The binder covers a surface made mostly of loops, where arginines and a lysine lie beside a patch of proline and aromatic side chains. This surface belongs to a DUF4157 domain-containing protein from Bacteroidales, and the binder is an antibody Fv. All structures and outcomes here are model predictions, untested by experiment.

Target sequence: MKVYFSRFVPFRPFIAINLLGWIVVRSDHRGKVDEFLIRHEKIHTAQMRELLYVGFYLIYAVEWLVRRIAGGAGAYWRIGFEREAYAYQSQPSYLQERKHFAWLSYWRGR

Starting antibody: VH: QVQLVQSGAEVKKPGSSVKVSCKASGYTFIDYSINWVRQAPGQGLEWMGEIETFNDRLYYNEKFKAKATITADKSTSTAYMELSSLRSEDTAVYYCARDGDGSYYSMQYWGQGTTVTVSS VL: DIQMTQSPSSLSASVGDRVTITCRASQDIDDLLNWYQQKPGKAPKLLIYYADTLASGVPSRFSGSGSGTDFTFTISSLQPEDIATYFCQQLDGIPYTFGGGTKVEIK

This is the structural model for those sequences.
């Protein structure tokens, strides 16, 4: 998987964005790309494959809106996709062992 | 308007610890990382490490990984660096620095520095 | 670690002279190099980032150039307030190493 650097995306405070399986890192983090960042974004790629890529972004946007309305600030941290990615970004074997739609388990709260 | 205000000078005995604070103001704290840089008397600059204040991700210079512990408190917009098991060679000025607003990484905003003196 | 070799370690020049400082990286760091000015008792001040981009509020007599491994910092016309130590820093990879510094004096 190739890592691309951009001067324009993503906007702060975010550091990396997954565009249809391509990892784009904000250029001020060029020297800080490591296995944890890469695995985080690969988990998003797996989520995208389950949702025909475009579906990931639509569900992400809907969930963000729901979390923003229900809980206010901090919606990003409550997104199921992000909770899965942060929970397992440090586990080297996670992508080989990952169960389909693992992010759904986070929709029941926590 | 961006300001980084560090805690005052410390005189410490060998074997003790010190915690240096860096209070940020004039910007959104989680949008920018905080770096720590040291300068021993009459010496050049050494990058010690960095915290990404958004996600608490840490990057250390391996030289200082056992010596320094970097943290941040988002509620007070304050970064901390704790130095443990102080020795005389840890005598230095310690700076915090925030990255710049540009597209490429820089250390644009600096605290005034905290002098830590380790002597018996 | 990426090593930064800065030269000269010190220099003396007259007011109005062109001053040139160089940094060499131990590996290709693209354009990821910054220049700082440090006056005695003060924190460093960013002058140039990304090899050649002037930081906000920095006088136009300061400039930078280079790419890859060889970088140059220039003061086109040295002023009395430019007495300081100048440092380069690479930002291609952690640890973000600094050059050894160049002490600039007026004489």

The prefixes H: and L: mark the antibody's heavy and light chains, and residues without a prefix belong to the target. Numbering runs sequentially along each chain and follows no antibody scheme.

## Round 1

What happens when H:Asn55→Phe in CDR-H2 is paired with L:Asp92→Trp in CDR-L3?

Computed binding goes down sharply. In the starting design, H:Asn55 only grazes Ile15, Trp77 and Tyr86, and L:Asp92 lies at the fringe of Arg30 and Gly31. The variant cannot be placed reliably on the target, so contacts do not reveal which ring is responsible.

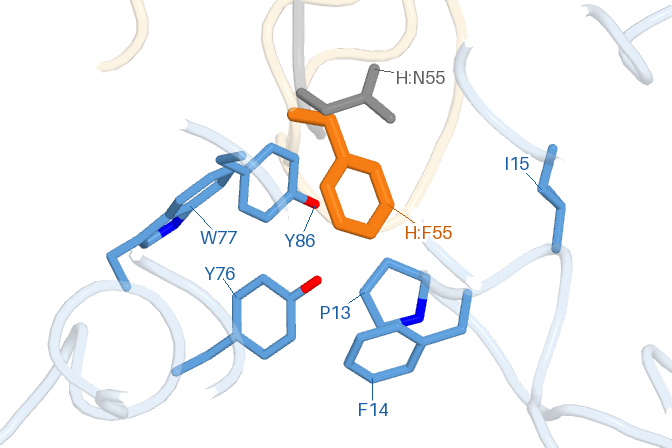
H:Asn55→Phe is shown near Ile15, Trp77 and Tyr86, with the old side chain gray, the new one orange and target residues blue. These views use one predicted model apiece and draw its polar contacts as dashes; the text goes by what most predictions agree on, which may be fewer bonds.

## Round 2

How does the design fare with H:Glu50→Tyr, H:Arg57→Asp and H:Tyr104→Phe?

The calculation strongly disfavors it. Beforehand, H:Glu50 and H:Arg57 in CDR-H2 form salt bridges with Lys32 and Asp34 respectively, while H:Tyr104 in CDR-H3 rests against Arg7 and Ser27. No dependable complex emerges, but giving up those charge pairs and placing an acid near Asp34 are plausible costs.

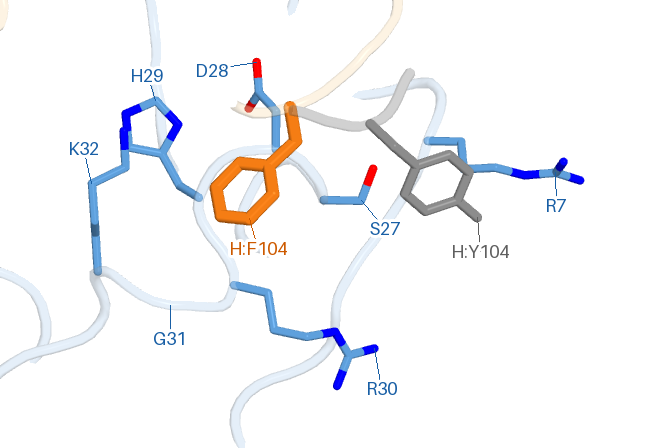
H:Tyr104→Phe appears near Arg7 and Ser27, with the variant laid onto the earlier design's pose.

## Round 3

What is the effect of H:Ile30→Met in CDR-H1 with H:Tyr59→Glu in CDR-H2?

The predicted effect is negative. H:Ile30 hardly reaches Pro13, whereas H:Tyr59 lies against Lys32. Glutamate could in principle pair with that lysine, but it lacks a ring to support the lysine's hydrocarbon stem. The variant's position is uncertain, so this explanation is tentative.

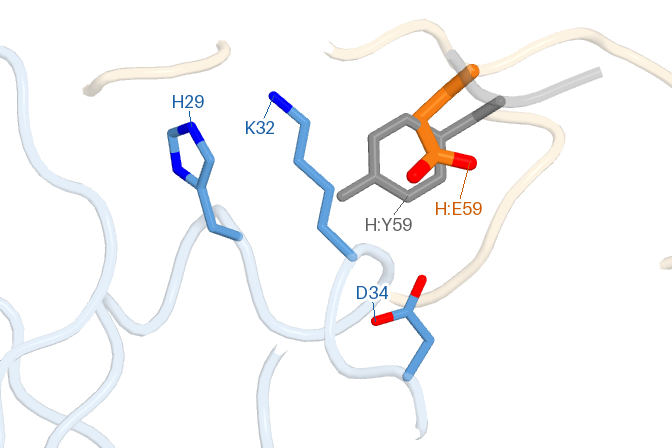
H:Tyr59→Glu is drawn with His29, Lys32 and Asp34.

## Round 4

What comes of combining H:Asn55→His, H:Tyr105→Asn and L:Asp92→Thr?

These mutations are expected to hurt. Of the residues replaced, only H:Tyr105 in CDR-H3 makes a substantial contact, leaning on Asp28. A smaller asparagine may cover that spot less well, though there is no trustworthy structure in which to check.

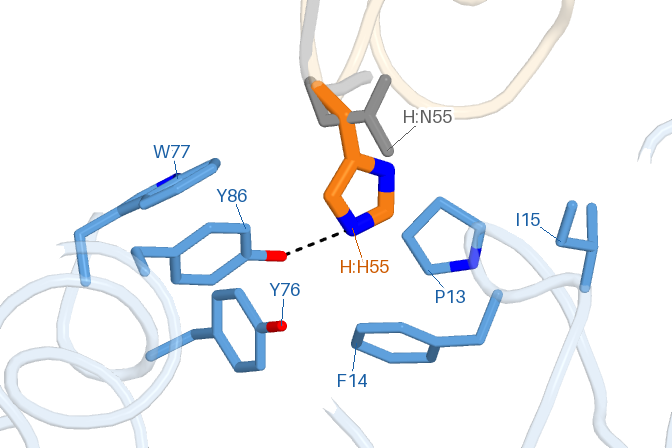
H:Asn55→His is shown beside Ile15, Trp77 and Tyr86.

## Round 5

How do two phenylalanines, H:Tyr32→Phe and H:Arg57→Phe, affect the design?

The modelled interaction gets weaker. H:Tyr32, which sits against Arg12, loses only its hydroxyl. H:Arg57, which touches Phe36 and pairs with Asp34, loses its charge. That is the larger chemical change, but the variant's placement is too uncertain to assign blame.

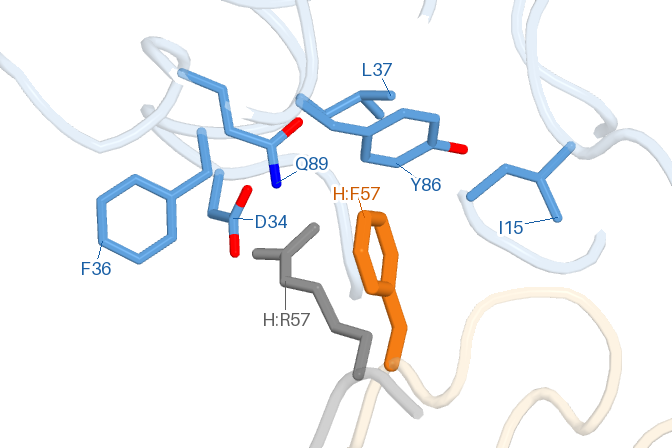
H:Arg57→Phe appears with Ile15, Asp34 and Phe36.

## Round 6

What if CDR-H3 takes H:Gly102→Asp, H:Tyr104→Leu and H:Tyr105→Val?

Computed binding is about unchanged, and the mutations are not kept. Where glycine only skimmed Arg12, H:Asp102 forms a salt bridge with Arg7. H:Leu104 stays against Arg7 but leaves Ser27, and H:Val105 lets go of Asp28. Nearby, H:Ser103 gains contact with Arg26 and hydrogen bonds to the backbone of Arg7 and Asp28, while H:Asp99 loses its salt bridge with Arg12. The gains and losses appear to cancel.

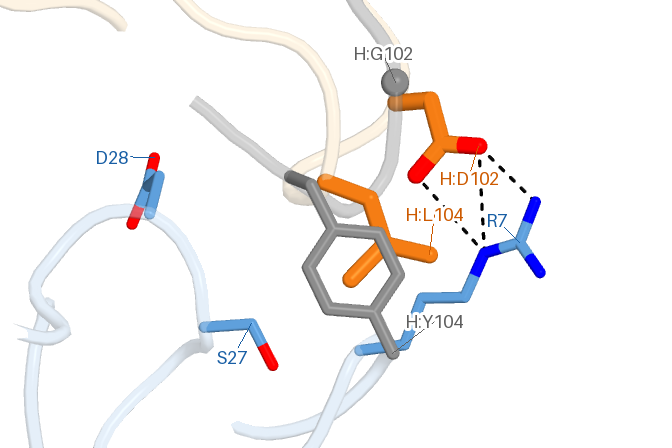
H:Tyr104→Leu and H:Gly102→Asp are drawn with Arg7, Ser27 and Asp28.

## Round 7

Where does H:Glu50→Tyr lead when joined by L:Ile94→Gln?

The predicted effect is strongly negative. L:Ile94 starts with only a glancing contact to Gly31 and Lys32, and the variant finds no convincing placement. As in round 2, the acid at H:50 is gone, which suggests, without isolating it, that its salt bridge with Lys32 matters.

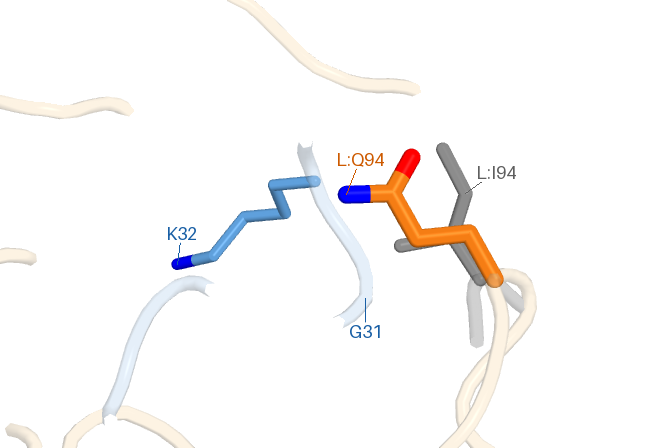
L:Ile94→Gln is shown by Gly31 and Lys32, with the variant laid onto the earlier design's pose.

## Round 8

What happens when H:Asp31→Met in CDR-H1 is paired with H:Asn55→Phe?

Computed binding goes up sharply, and this variant replaces the starting design as the running best. H:Met31 gives up the aspartate's backbone hydrogen bond to Arg12 but lies along both Arg12 and Pro13. H:Phe55 settles against Pro13, Phe14, Tyr76 and Trp77, where asparagine made little contact. Meanwhile H:Phe54 leaves Phe14, and H:Tyr104 leaves Arg7.

Covering this nonpolar patch with nonpolar side chains probably explains the gain. Neither mutation earns sole credit, and round 1 shows that H:Phe55 does not help in every combination.

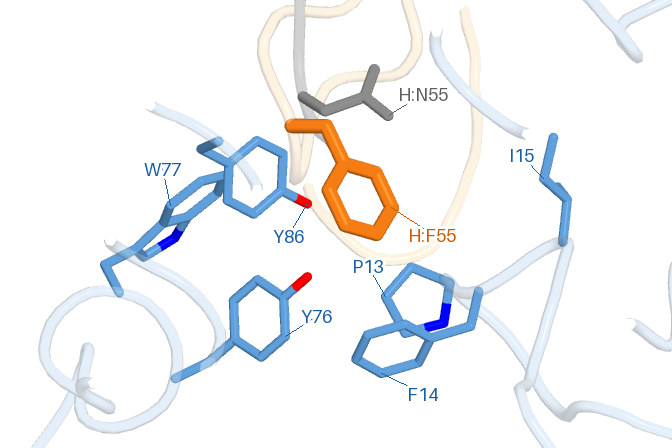
H:Asn55→Phe appears with Pro13, Phe14, Tyr76 and Trp77.

## Round 9

How does the running best respond to L:Leu32→Phe, L:Asp92→Trp and L:Ile94→Leu?

The modelled interaction gets much weaker. In the current complex, L:Asp92 has a salt bridge with Arg30 and a backbone hydrogen bond with Gly31, whereas tryptophan simply rests on Arg30. L:Phe32 trades Asp28 for Ser27, and L:Leu94 keeps Lys32 but not Gly31. H:Glu52 gains a hydrogen bond to His29, but H:Tyr105 loses one to Asp28, and L:Asp30 stops pairing with Arg30. Depriving Arg30 of these acids may contribute in this setting.

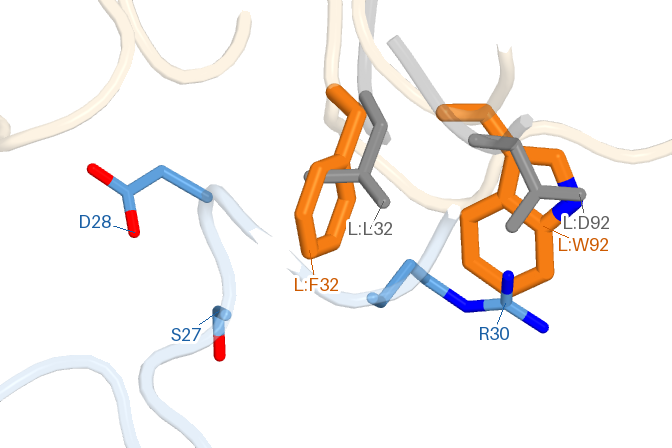
L:Leu32→Phe and L:Asp92→Trp are shown with Ser27, Asp28 and Arg30.

## Round 10

What do L:Leu32→Phe and L:Asp92→Trp do as a pair?

They are strongly disfavored by the calculation, so the previous drop does not require L:Leu94. Tryptophan again replaces polar bonds with packing on Arg30, and the side chain at L:32 moves from Asp28 and Arg30 to Arg7 and Ser27. Heavy-chain contacts shift too: H:Arg57 pairs with Asp34, but H:Phe55 leaves Pro13 and H:Gly102 loses its hydrogen bond to Arg12. The two bulky rings may be displacing the whole Fv.

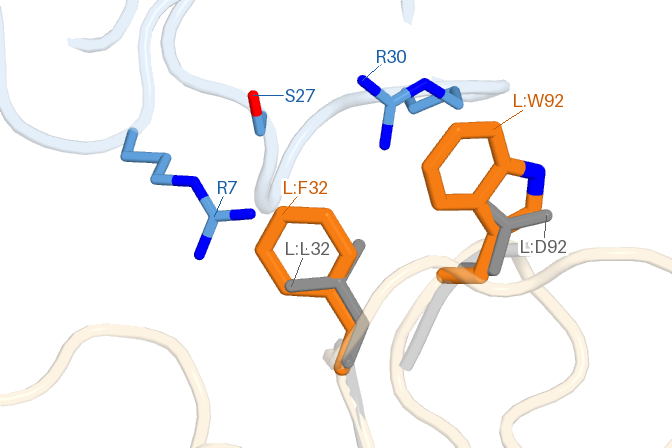
L:Leu32→Phe and L:Asp92→Trp appear near Arg7, Ser27 and Arg30, with the old binder laid onto the new pose.

## Round 11

What follows from H:Tyr104→Lys, L:Asp30→Pro and L:Tyr50→Asn?

The set is expected to hurt considerably. It removes L:Asp30, which pairs with Arg30, and the CDR-L2 ring that lies on Arg7 and Asp28. It also puts a positive charge where H:Tyr104 brushes Arg12, Arg26 and Asp28. Any of these could matter, and the model offers no reliable arrangement to distinguish them.

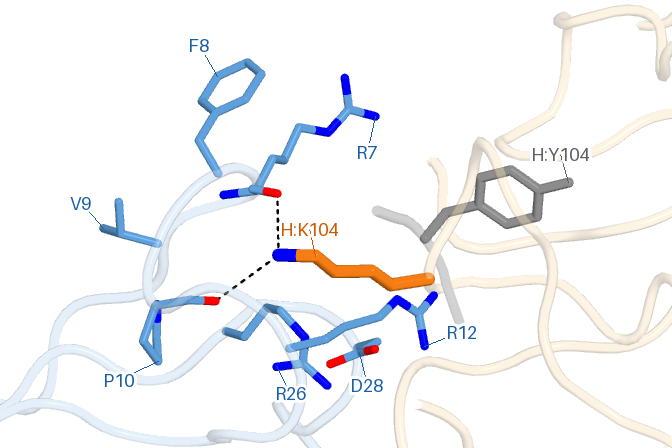
H:Tyr104→Lys is drawn with Arg7, Arg12, Arg26 and Asp28.

## Round 12

How do H:Glu52→Trp, H:Phe54→Val and H:Tyr104→Arg play out?

Computed binding falls steeply. H:Trp52 spreads over Ile15, His29 and Lys32 but cannot keep glutamate's salt bridge with Lys32. H:Val54 still reaches Pro13 but, unlike phenylalanine, misses Tyr76 and Trp77. H:Arg104 ends up close to the like-charged Arg7. Lost aromatic packing and charge repulsion are both likely costs.

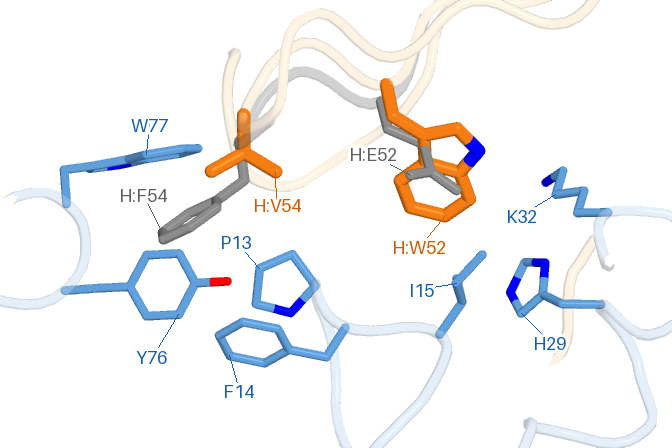
H:Glu52→Trp and H:Phe54→Val are shown with Pro13, Ile15, Lys32, Tyr76 and Trp77.

## Round 13

What is the result of H:Phe55→Ala together with L:Ile29→Ala?

The predicted effect is negative. H:Ala55 retains Trp77 but cannot reach Pro13, Phe14 or Tyr76, while L:Ala29 loses only a faint contact with Arg30. New contacts from H:Glu52 to Ile15, H:Phe54 to Phe14 and H:Arg57 to Asp34 apparently do not compensate. This supports a role for the ring at H:55.

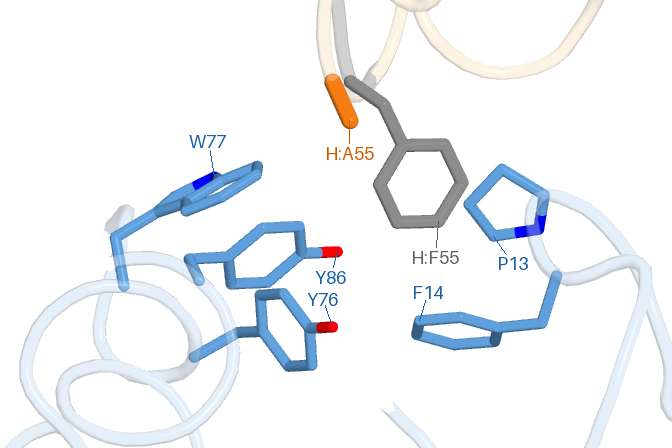
H:Phe55→Ala appears with Pro13, Phe14, Tyr76 and Trp77.

## Round 14

How does the design fare with H:Glu52→Leu and H:Tyr104→Asn?

The calculation favors it, and both mutations join the running best. H:Leu52 exchanges the salt bridge with Lys32 for a hydrophobic contact with Ile15. H:Asn104 makes a backbone hydrogen bond to Arg12, which tyrosine only brushed. H:Tyr105 now lies against Arg12 and Arg26, although its backbone bond to Asp28 is lost, as is that of H:Ser103 to Arg26. A small neutral residue may let CDR-H3 fit better among the arginines, but its share cannot be separated from leucine's.

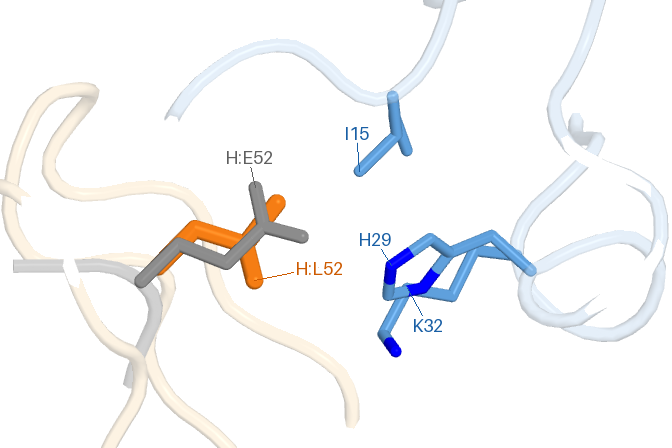
H:Glu52→Leu is drawn with Ile15, His29 and Lys32.

## Round 15

What comes of L:Leu32→Ile in CDR-L1 and L:Ile94→Val in CDR-L3?

Computed binding goes down. L:Ile32 keeps Asp28 but swaps Arg30 for Ser27, and the shorter L:Val94 holds Gly31 without Lys32. L:Asp92 also stops packing against Arg30, while L:Tyr50 picks up Arg7. Looser coverage of Arg30 may be the cost of these chemically mild changes.

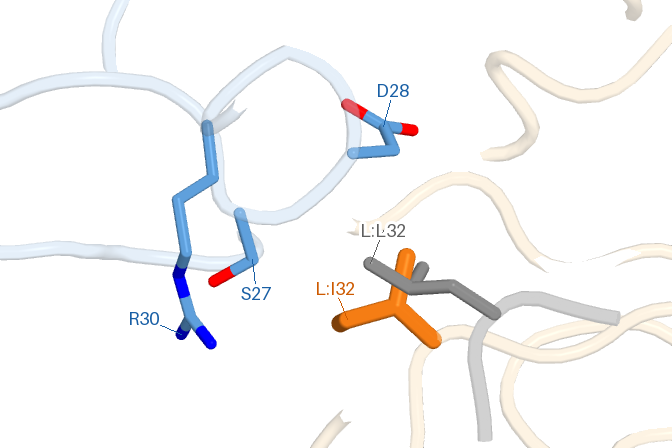
L:Leu32→Ile is shown with Ser27, Asp28 and Arg30.

## Round 16

What if CDR-L3 takes L:Asp92→Trp, L:Ile94→Leu and L:Pro95→Thr?

The modelled interaction gets stronger, and all three mutations are kept. L:Trp92 lies on Arg30 without aspartate's polar bonds, L:Leu94 touches Gly31 but not Lys32, and L:95 has no steady contact before or after. L:Tyr96 gains hydrogen bonds to Lys32 and the backbone of Asp28, and L:Tyr50 shifts its packing from Asp28 to Arg7.

Arg30 loses its salt bridge with L:Asp30 and its contact with L:Leu32, so losing acids there cannot alone explain round 9. Replacing proline may let the loop accommodate tryptophan, though the leucine retained at L:32 and the altered heavy chain could also matter.

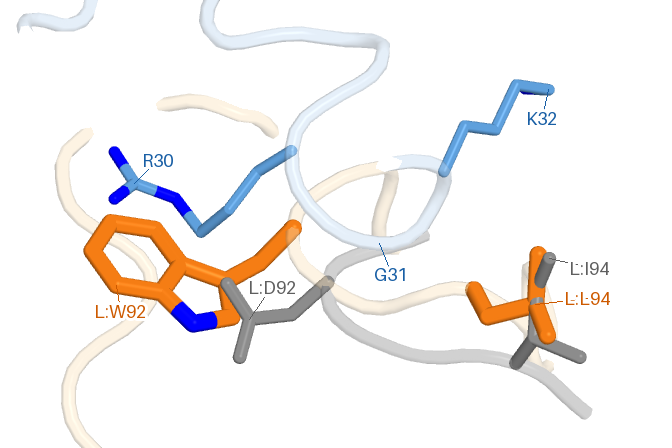
L:Asp92→Trp and L:Ile94→Leu appear with Arg30, Gly31 and Lys32.

## The resulting design

The round 16 design is the best overall, with a confidently modelled interface and predicted binding far above that of the start. It carries H:Met31 and H:Phe55 from round 8, H:Leu52 and H:Asn104 from round 14, and L:Trp92, L:Leu94 and L:Thr95 from round 16.

Final antibody: VH: QVQLVQSGAEVKKPGSSVKVSCKASGYTFIMYSINWVRQAPGQGLEWMGEILTFFDRLYYNEKFKAKATITADKSTSTAYMELSSLRSEDTAVYYCARDGDGSNYSMQYWGQGTTVTVSS VL: DIQMTQSPSSLSASVGDRVTITCRASQDIDDLLNWYQQKPGKAPKLLIYYADTLASGVPSRFSGSGSGTDFTFTISSLQPEDIATYFCQQLWGLTYTFGGGTKVEIK

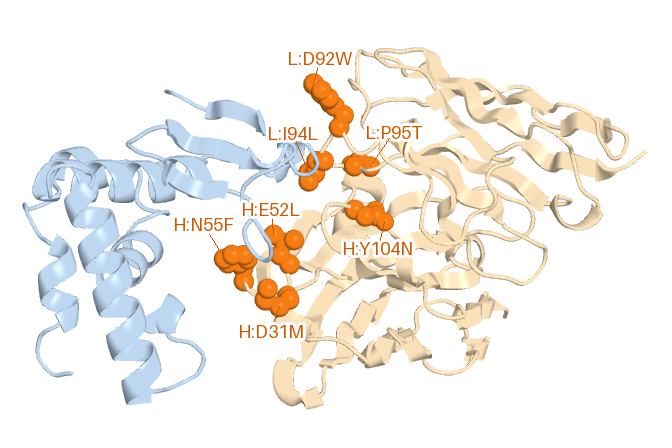
The whole final complex shows the target in pale blue and the binder in pale orange, with side chains that differ from the start as orange spheres.

What does this target want from a binder?

The predictions favor nonpolar cover for the patch around Pro13, Phe14, Tyr76 and Trp77: aromatic rings at H:54 and H:55, methionine at H:31, and leucine at H:52 to meet Ile15. Around Arg12, they favor an acid at H:99, tyrosines at H:32 and H:105, and backbone hydrogen bonds from H:Gly100, H:Gly102 and H:Asn104.

Along the stretch from Ser27 to Lys32, the preferred model holds Lys32 with H:Glu50, H:Tyr59 and L:Tyr96, and covers Asp28 with leucines at L:32 and L:91. Nearby, L:Asp31 and L:Tyr50 engage Arg7. Tryptophan at L:92 covers Arg30, but it is favored only in the combination of round 16.

The calculations argue against tyrosine at H:50, small residues at H:54 or H:55, a positive charge at H:104, and phenylalanine or isoleucine at L:32. Each is tried only alongside other mutations, so these warnings are inferences from combinations.